# Edits to a minibinder against a DUF4365 domain-containing protein

The target was a DUF4365 domain-containing protein from Hyphomonadaceae.

Target sequence: MSDEHFQFSSFRENVLEHMITAECLQELWRQEVFNCEVLKADVDGAGFDIVMEANHVLRHIQLKASLLDGRTRQQKINLHLASKPSGCVVWMVVHPKTLDFDHFYWFGGAPGEPLPDISDAPVAKHSKANAEGFKAERPNLRILSRARFERVESVKELVNKLFGQNPTYMDAS

Starting binder sequence: NKYKEEAKKYQKEIKEAQKEIEEVYDKNKDGDGSPDTKKEWIKLLQKLLQLYSGLIDVLLEFQKSKQ

Predicted starting complex, target first:
Amino acid sequence: MSDEHFQFSSFRENVLEHMITAECLQELWRQEVFNCEVLKADVDGAGFDIVMEANHVLRHIQLKASLLDGRTRQQKINLHLASKPSGCVVWMVVHPKTLDFDHFYWFGGAPGEPLPDISDAPVAKHSKANAEGFKAERPNLRILSRARFERVESVKELVNKLFGQNPTYMDAS
Amino acid sequence: NKYKEEAKKYQKEIKEAQKEIEEVYDKNKDGDGSPDTKKEWIKLLQKLLQLYSGLIDVLLEFQKSKQ
Repeated sequence: MSDEHFQFSSFRENVLEHMITAECLQELWRQEVFNCEVLKADVDGAGFDIVMEANHVLRHIQLKASLLDGRTRQQKINLHLASKPSGCVVWMVVHPKTLDFDHFYWFGGAPGEPLPDISDAPVAKHSKANAEGFKAERPNLRILSRARFERVESVKELVNKLFGQNPTYMDAS
Repeated sequence: NKYKEEAKKYQKEIKEAQKEIEEVYDKNKDGDGSPDTKKEWIKLLQKLLQLYSGLIDVLLEFQKSKQ
């Protein structure tokens, strides 16, 4: 992977982090949920990218992304997320030109519940072989296939997974 | 309410910035990916980041005003 490719990936990740934060806050506003807090992780390896609290539900969120026209079928999940309150993974599938969200893949428990058990997921390996010709394990990273995720079509649906549905809002269904 | 109007301003600027990003992406796809074209694309991503940061601030300030 070239230095330029890595640099673009870093900028894109930061933009997407802000985009999902803003989109969730706008949806919460539309649902008349006004008691929201957002904190960003300051350290690498924390197991989450952002913390959001809304409607008295706290979520430690690990963010993943892939391009709509890509072939990504799995994600590496930082296992430290399993020790965090109400941990979850939000996988953003985005349009390559505009970075708009197309859909999401969700992996998390009900609001207030910890991350579902991933102890049966394979341990990730380093991409580069060591001097002895084999790839060492990365014990903090687990490979979670897309099949383990629930497809989510909208920010509204995602917010409901994160923080629960507003009963008044559900009457329309 | 002043918060809704300010949020709409950011949303409009975000859509305009995304259109510029798409245009630079199309130029880059047709070109050789020169360092200047990549710098322009990075500048647009930085602008988009600043706009979303501003929108987040407005949305959070509104919540404080409801308290």

All structures and binding effects were computed, and none was measured.

## Asp26Ala + Leu49Phe + Phe62Ser

In the starting binder, Asp26 formed a salt bridge with target Lys97, Leu49 lay against target Asn14, Val15 and His18, and Phe62 against target Trp29 and Phe34. The triple mutant was predicted to bind worse and was discarded. Phe49 kept the leucine's partners, but the salt bridge disappeared, and Ser62 hydrogen-bonded to Trp29 while losing Phe34. Either loss could have contributed.

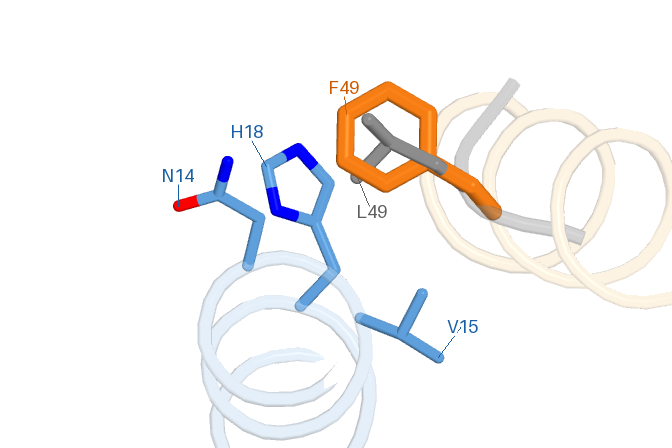
Leu49Phe beside target Asn14, Val15 and His18, with the old side chain gray, the new one orange and target residues blue. Throughout, dashed lines are the polar contacts of just the one model drawn; the discussion ignores those that don't recur across predictions.

## Tyr52Arg

Tyr52, in the binder's second helix, rested on target His18, Met19 and Ala22. Predicted binding was far weaker with arginine, and the edit was dropped. The mutant could not be placed reliably on the target, probably because a charged, flexible side chain replaced a ring on a largely nonpolar patch.

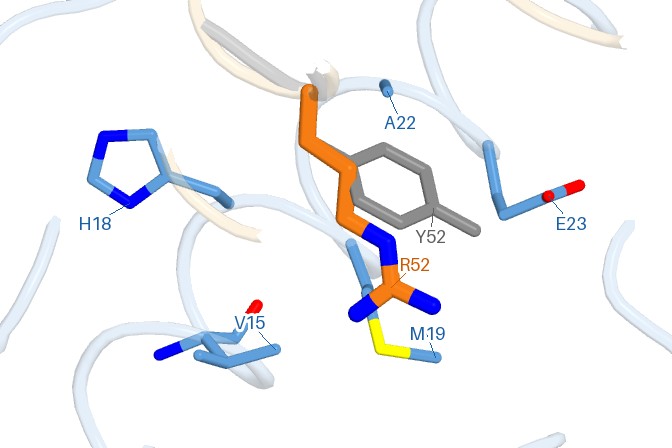
Tyr52Arg, laid onto the parent's pose, with target Val15, His18, Met19, Ala22 and Glu23.

## Lys4Ala

Lys4, early in the binder's first helix, touched target Trp29. The alanine mutant was predicted to bind better and became the parent. Ala4 still met Trp29. Elsewhere, binder Gln63 gained hydrogen bonds to the backbone of target Val33 and Asn35, while binder Gln18 lost its bond to the backbone of target Thr98. Removing a charge beside the nonpolar ring may have helped.

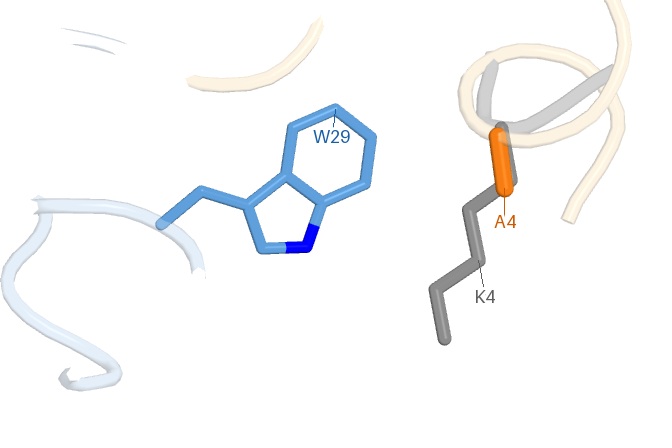
Lys4Ala beside target Trp29.

## Asn28Leu

Asn28, late in the binder's first helix, had no persistent contact with the target. Leucine improved predicted binding and was carried forward. It reached target Glu4, as did binder Trp41, and binder Tyr25 now touched target His5. The nonpolar side chain probably extended the interface along the start of the target's helix.

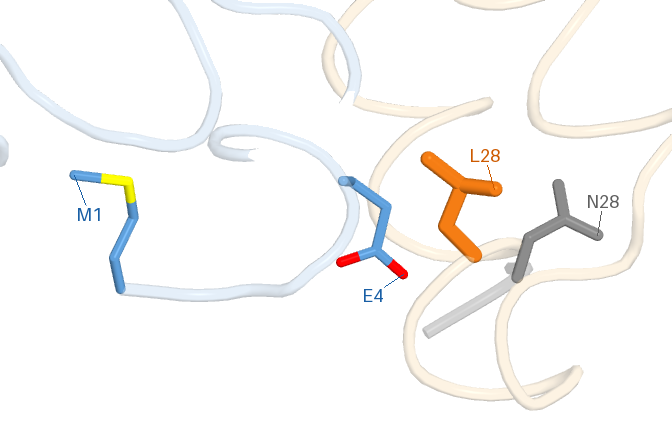
Asn28Leu with target Met1 and Glu4.

## Phe62Tyr

Phe62, near the end of the binder's second helix, lay against target Trp29 and Phe34. Predicted binding was unchanged with tyrosine, so the parent stayed. Both contacts persisted, suggesting that the ring did the work and the hydroxyl added little.

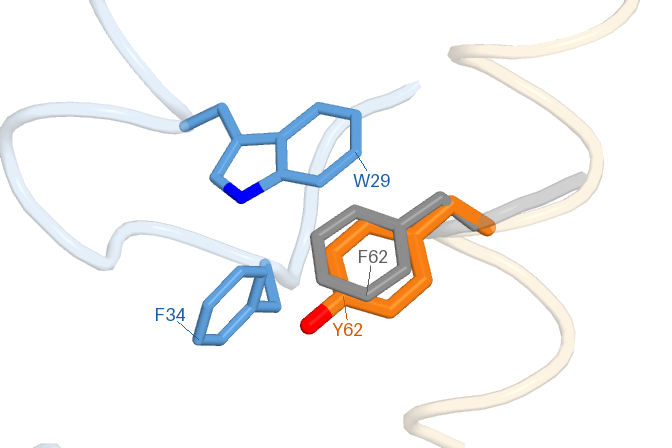
Phe62Tyr with target Trp29 and Phe34.

## Leu45Pro

Leu45, within the binder's second helix, only grazed target Val15 and Leu99 in the parent. The predicted effect of proline was negative, and it was not kept. Pro45 touched target Phe8 and Phe11, but binder Trp41 lost target His5 and binder Ile42 lost Phe8. Proline cannot donate a backbone hydrogen bond and probably distorted the helix.

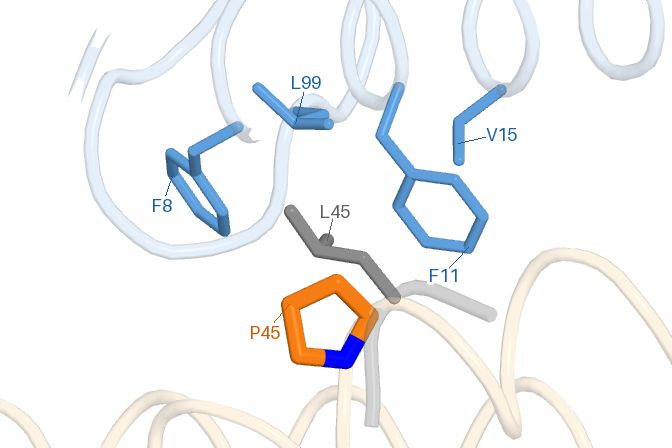
Leu45Pro with target Phe8, Phe11, Val15 and Leu99.

## Phe62Asn

This edit replaced the binder ring that met target Trp29 and Phe34 with a small amide. The mutant was less likely to bind, by the model, and was set aside. Asn62 reached only Trp29, and distant contacts with target Glu4 and His5 also lapsed. Like serine earlier, asparagine seemed too short and polar to span the aromatic pair.

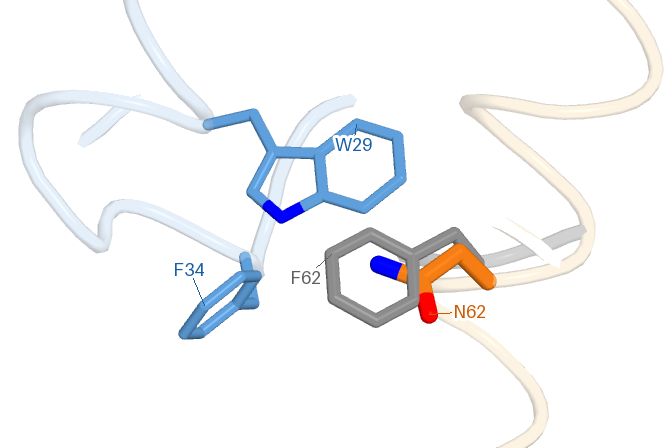
Phe62Asn with target Trp29 and Phe34.

## Gln11Val + Ile42Ala + Ser53Gly

Binder Gln11 hydrogen-bonded to target Gln26, Ile42 rested on target Phe8, and Ser53 brushed target His18. Together the edits reduced predicted binding and were rejected. Val11 could not make the hydrogen bond, Ala42 offered Phe8 less surface, and Gly53 may have loosened the helix. Contacts with target Glu4 and His5 were also lost. No edit could be singled out as the cause.

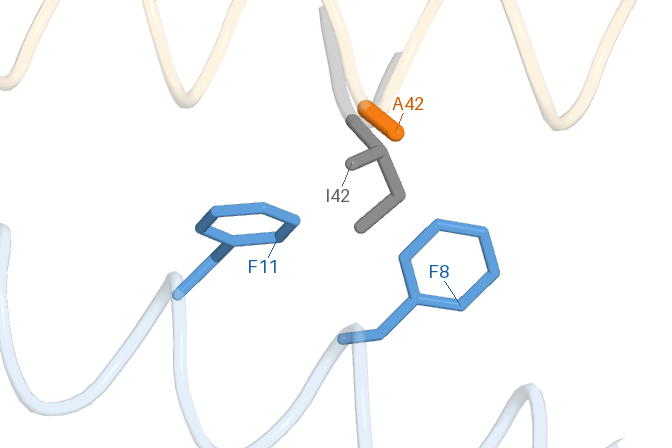
Ile42Ala with target Phe8 and Phe11.

## Lys66Leu

Lys66, at the end of the binder's second helix, leaned on target Phe34. Leucine made no appreciable difference to predicted binding and was not adopted. It kept that contact amid small rearrangements elsewhere, suggesting that the lysine had served mainly through its hydrocarbon stem.

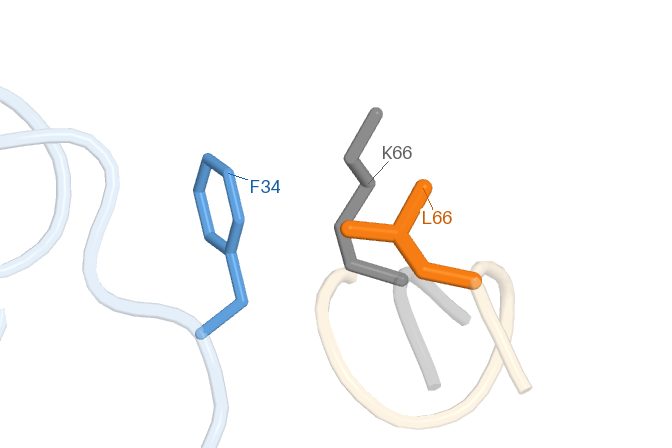
Lys66Leu beside target Phe34.

## Gln63Arg

Binder Gln63 touched target Phe34 and Cys36 and hydrogen-bonded to the backbone of target Val33, Asn35 and Cys36. With arginine, predicted binding was weaker, and the parent was retained. Arg63 gained a salt bridge to target Glu37 but kept only the backbone bond to Cys36, and contacts with target Glu4, His5 and Thr98 were lost elsewhere. The new ion pair apparently did not offset a poorer fit.

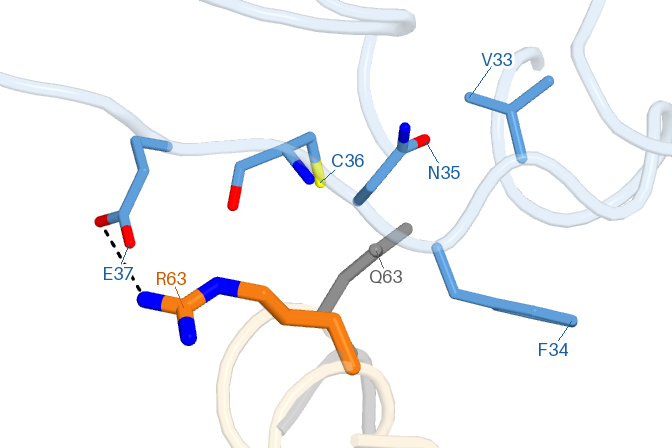
Gln63Arg with target Val33, Phe34, Asn35, Cys36 and Glu37.

## Trp41Tyr + Leu49Val + Gln63Phe

Binder Trp41 touched target Glu4, His5 and Phe8, Leu49 met target Asn14, Val15 and His18, and Gln63 bonded to the target backbone around Phe34. This mutant was more likely to bind, by the model, and became the parent.

Tyr41 retained only Phe8, Val49 kept the leucine's partners, and binder Leu45 settled against Val15. Phe63 gave up the hydrogen bonds and nestled among target Leu25, Leu28, Trp29, Phe34 and Cys36. Filling that hydrophobic pocket was a plausible source of the gain, although none of these edits was tested alone.

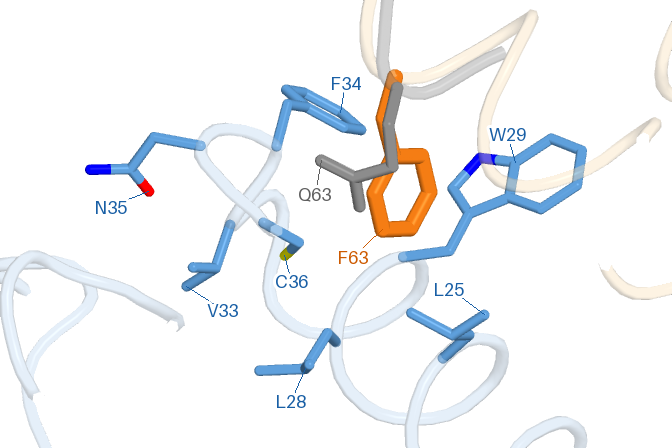
Gln63Phe with target Leu25, Leu28, Trp29, Val33, Phe34, Asn35 and Cys36.

## Gln67Leu

Gln67, the binder's last residue, touched target Phe34 and hydrogen-bonded to its backbone. The leucine mutant was predicted to bind about as well as the parent and was not kept. Leu67 lay against target Phe34 and Asn35, perhaps trading the bond for packing of similar value.

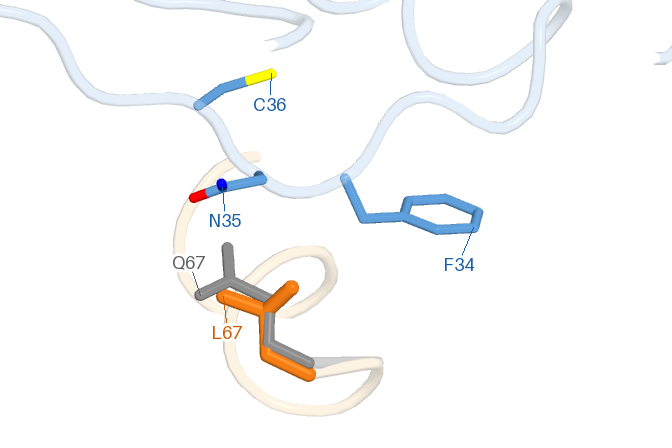
Gln67Leu with target Phe34, Asn35 and Cys36.

## Gln67Lys

The same binder glutamine, bonded to the backbone of target Phe34, was changed to lysine. The predicted effect was neutral, and the parent stayed. Lys67 made only glancing contact with target Phe34, Asn35 and Glu37. Since even this cost nothing evident, the terminal residue probably contributed little.

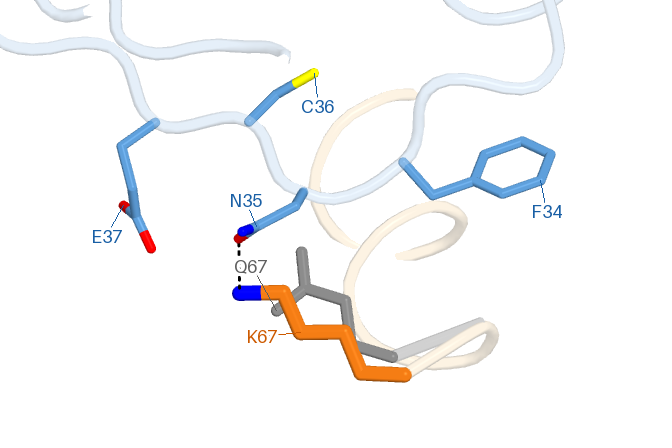
Gln67Lys with target Phe34, Asn35, Cys36 and Glu37.

## Tyr52Phe

This edit removed the hydroxyl from the binder ring that covered target His18, Met19 and Ala22. Predicted binding held steady, and tyrosine was retained. Phe52 kept the same partners, and binder Gln18 regained a hydrogen bond to target Asp100. Set beside the arginine mutant, this suggested that the ring mattered and the hydroxyl did not.

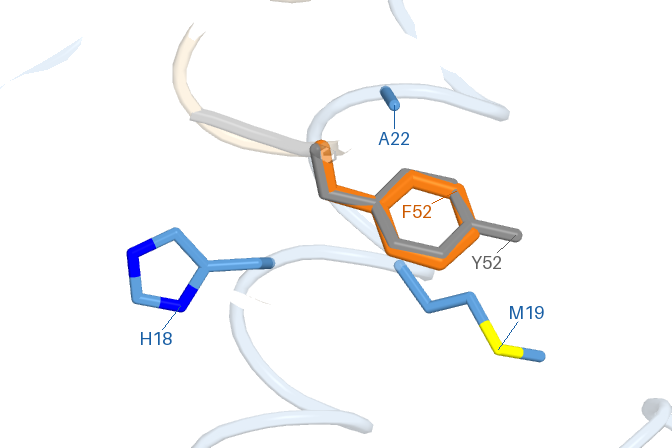
Tyr52Phe with target His18, Met19 and Ala22.

## Ala4Tyr

Binder Ala4 sat against target Trp29. Tyrosine left predicted binding essentially unchanged and was not carried forward. It too touched Trp29. With small and large side chains faring alike, the earlier gain here more likely came from losing lysine than from making room.

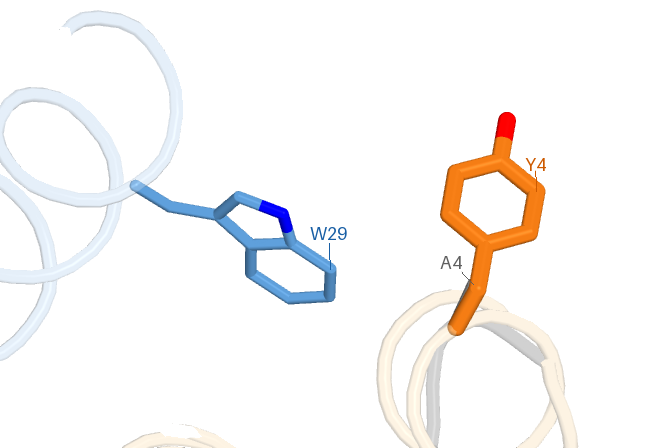
Ala4Tyr beside target Trp29.

## Glu22Ile

Glu22, in the binder's first helix, lay against Lys97 and Thr98 in a target loop. The isoleucine mutant was about as likely to bind, by the model, and the parent stayed. Ile22 kept both contacts. The glutamate had formed no salt bridge with Lys97, which may explain why its charge was dispensable.

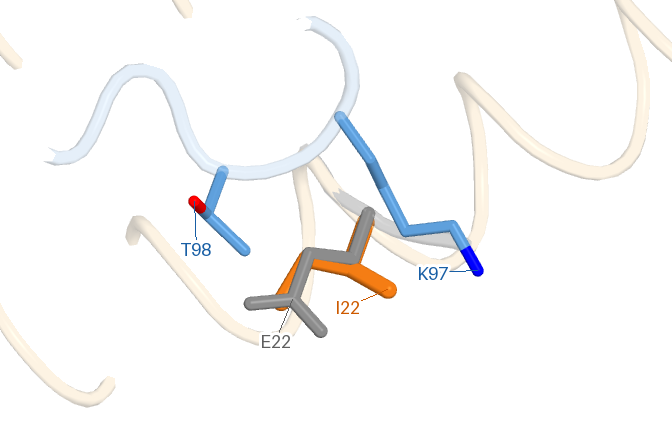
Glu22Ile with target Lys97 and Thr98.

## Ile56Ala

Ile56, in the binder's second helix, touched target His18, Thr21 and Ala22. Predicted binding was much the same with alanine, which was not adopted. Ala56 reached only Ala22, a target residue that binder Leu55 gained and binder Tyr52 lost. The contacts did not explain why the lost packing cost so little.

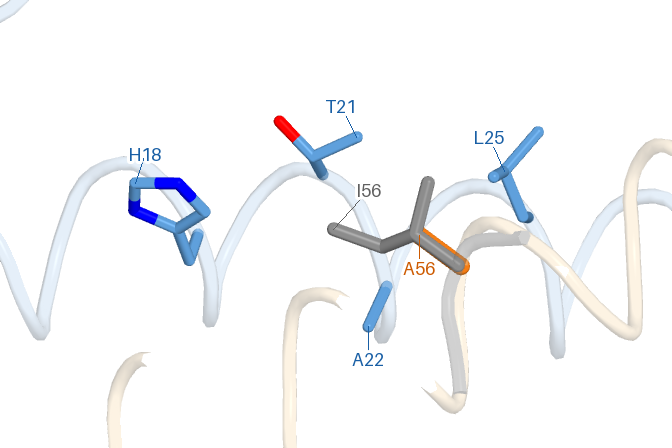
Ile56Ala with target His18, Thr21, Ala22 and Leu25.

## The final design and what the predictions favored

The best design carried Lys4Ala + Asn28Leu + Trp41Tyr + Leu49Val + Gln63Phe. It was predicted to bind far better than the starting binder, with a confidently modelled interface.

Final binder sequence: NKYAEEAKKYQKEIKEAQKEIEEVYDKLKDGDGSPDTKKEYIKLLQKLVQLYSGLIDVLLEFFKSKQ

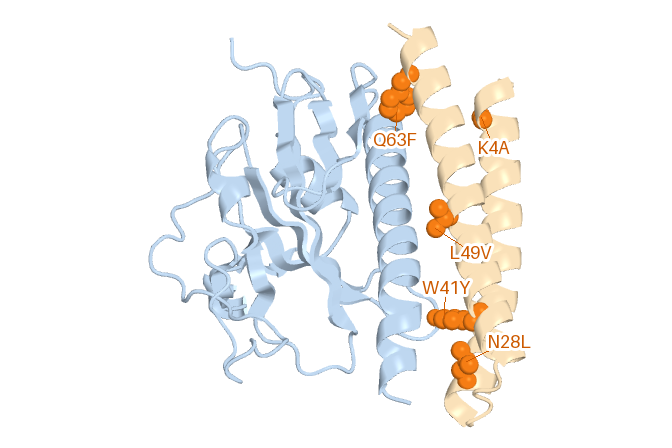
The final complex, with the target pale blue, the binder pale orange and side chains that differ from the start as orange spheres.

The predictions favored an unbroken binder helix laying nonpolar side chains along the target from Phe8 to Phe34. Binder positions 41, 42, 45, 48 and 49 covered target Phe8, Phe11 and Val15, while 59 and 60 covered target Leu25. The clearest preferences were for phenylalanine or tyrosine at binder 52, over target His18, Met19 and Ala22, and at binder 62, against target Trp29 and Phe34. Phenylalanine at binder 63 filled the adjoining pocket, though its support came from a combined mutant.

On the binder's first helix, the predictions favored an uncharged residue at 4 and leucine at 28. The final design also kept binder Gln11 bonded to target Gln26 and binder Asp26 paired with target Lys97, both removed only in combined mutants predicted to bind worse. Binder positions 22, 56, 66 and 67 tolerated the substitutions tried. The changes to avoid in the binder, by the model, were arginine at 52 above all, arginine at 63, small polar residues at 62 and proline at 45.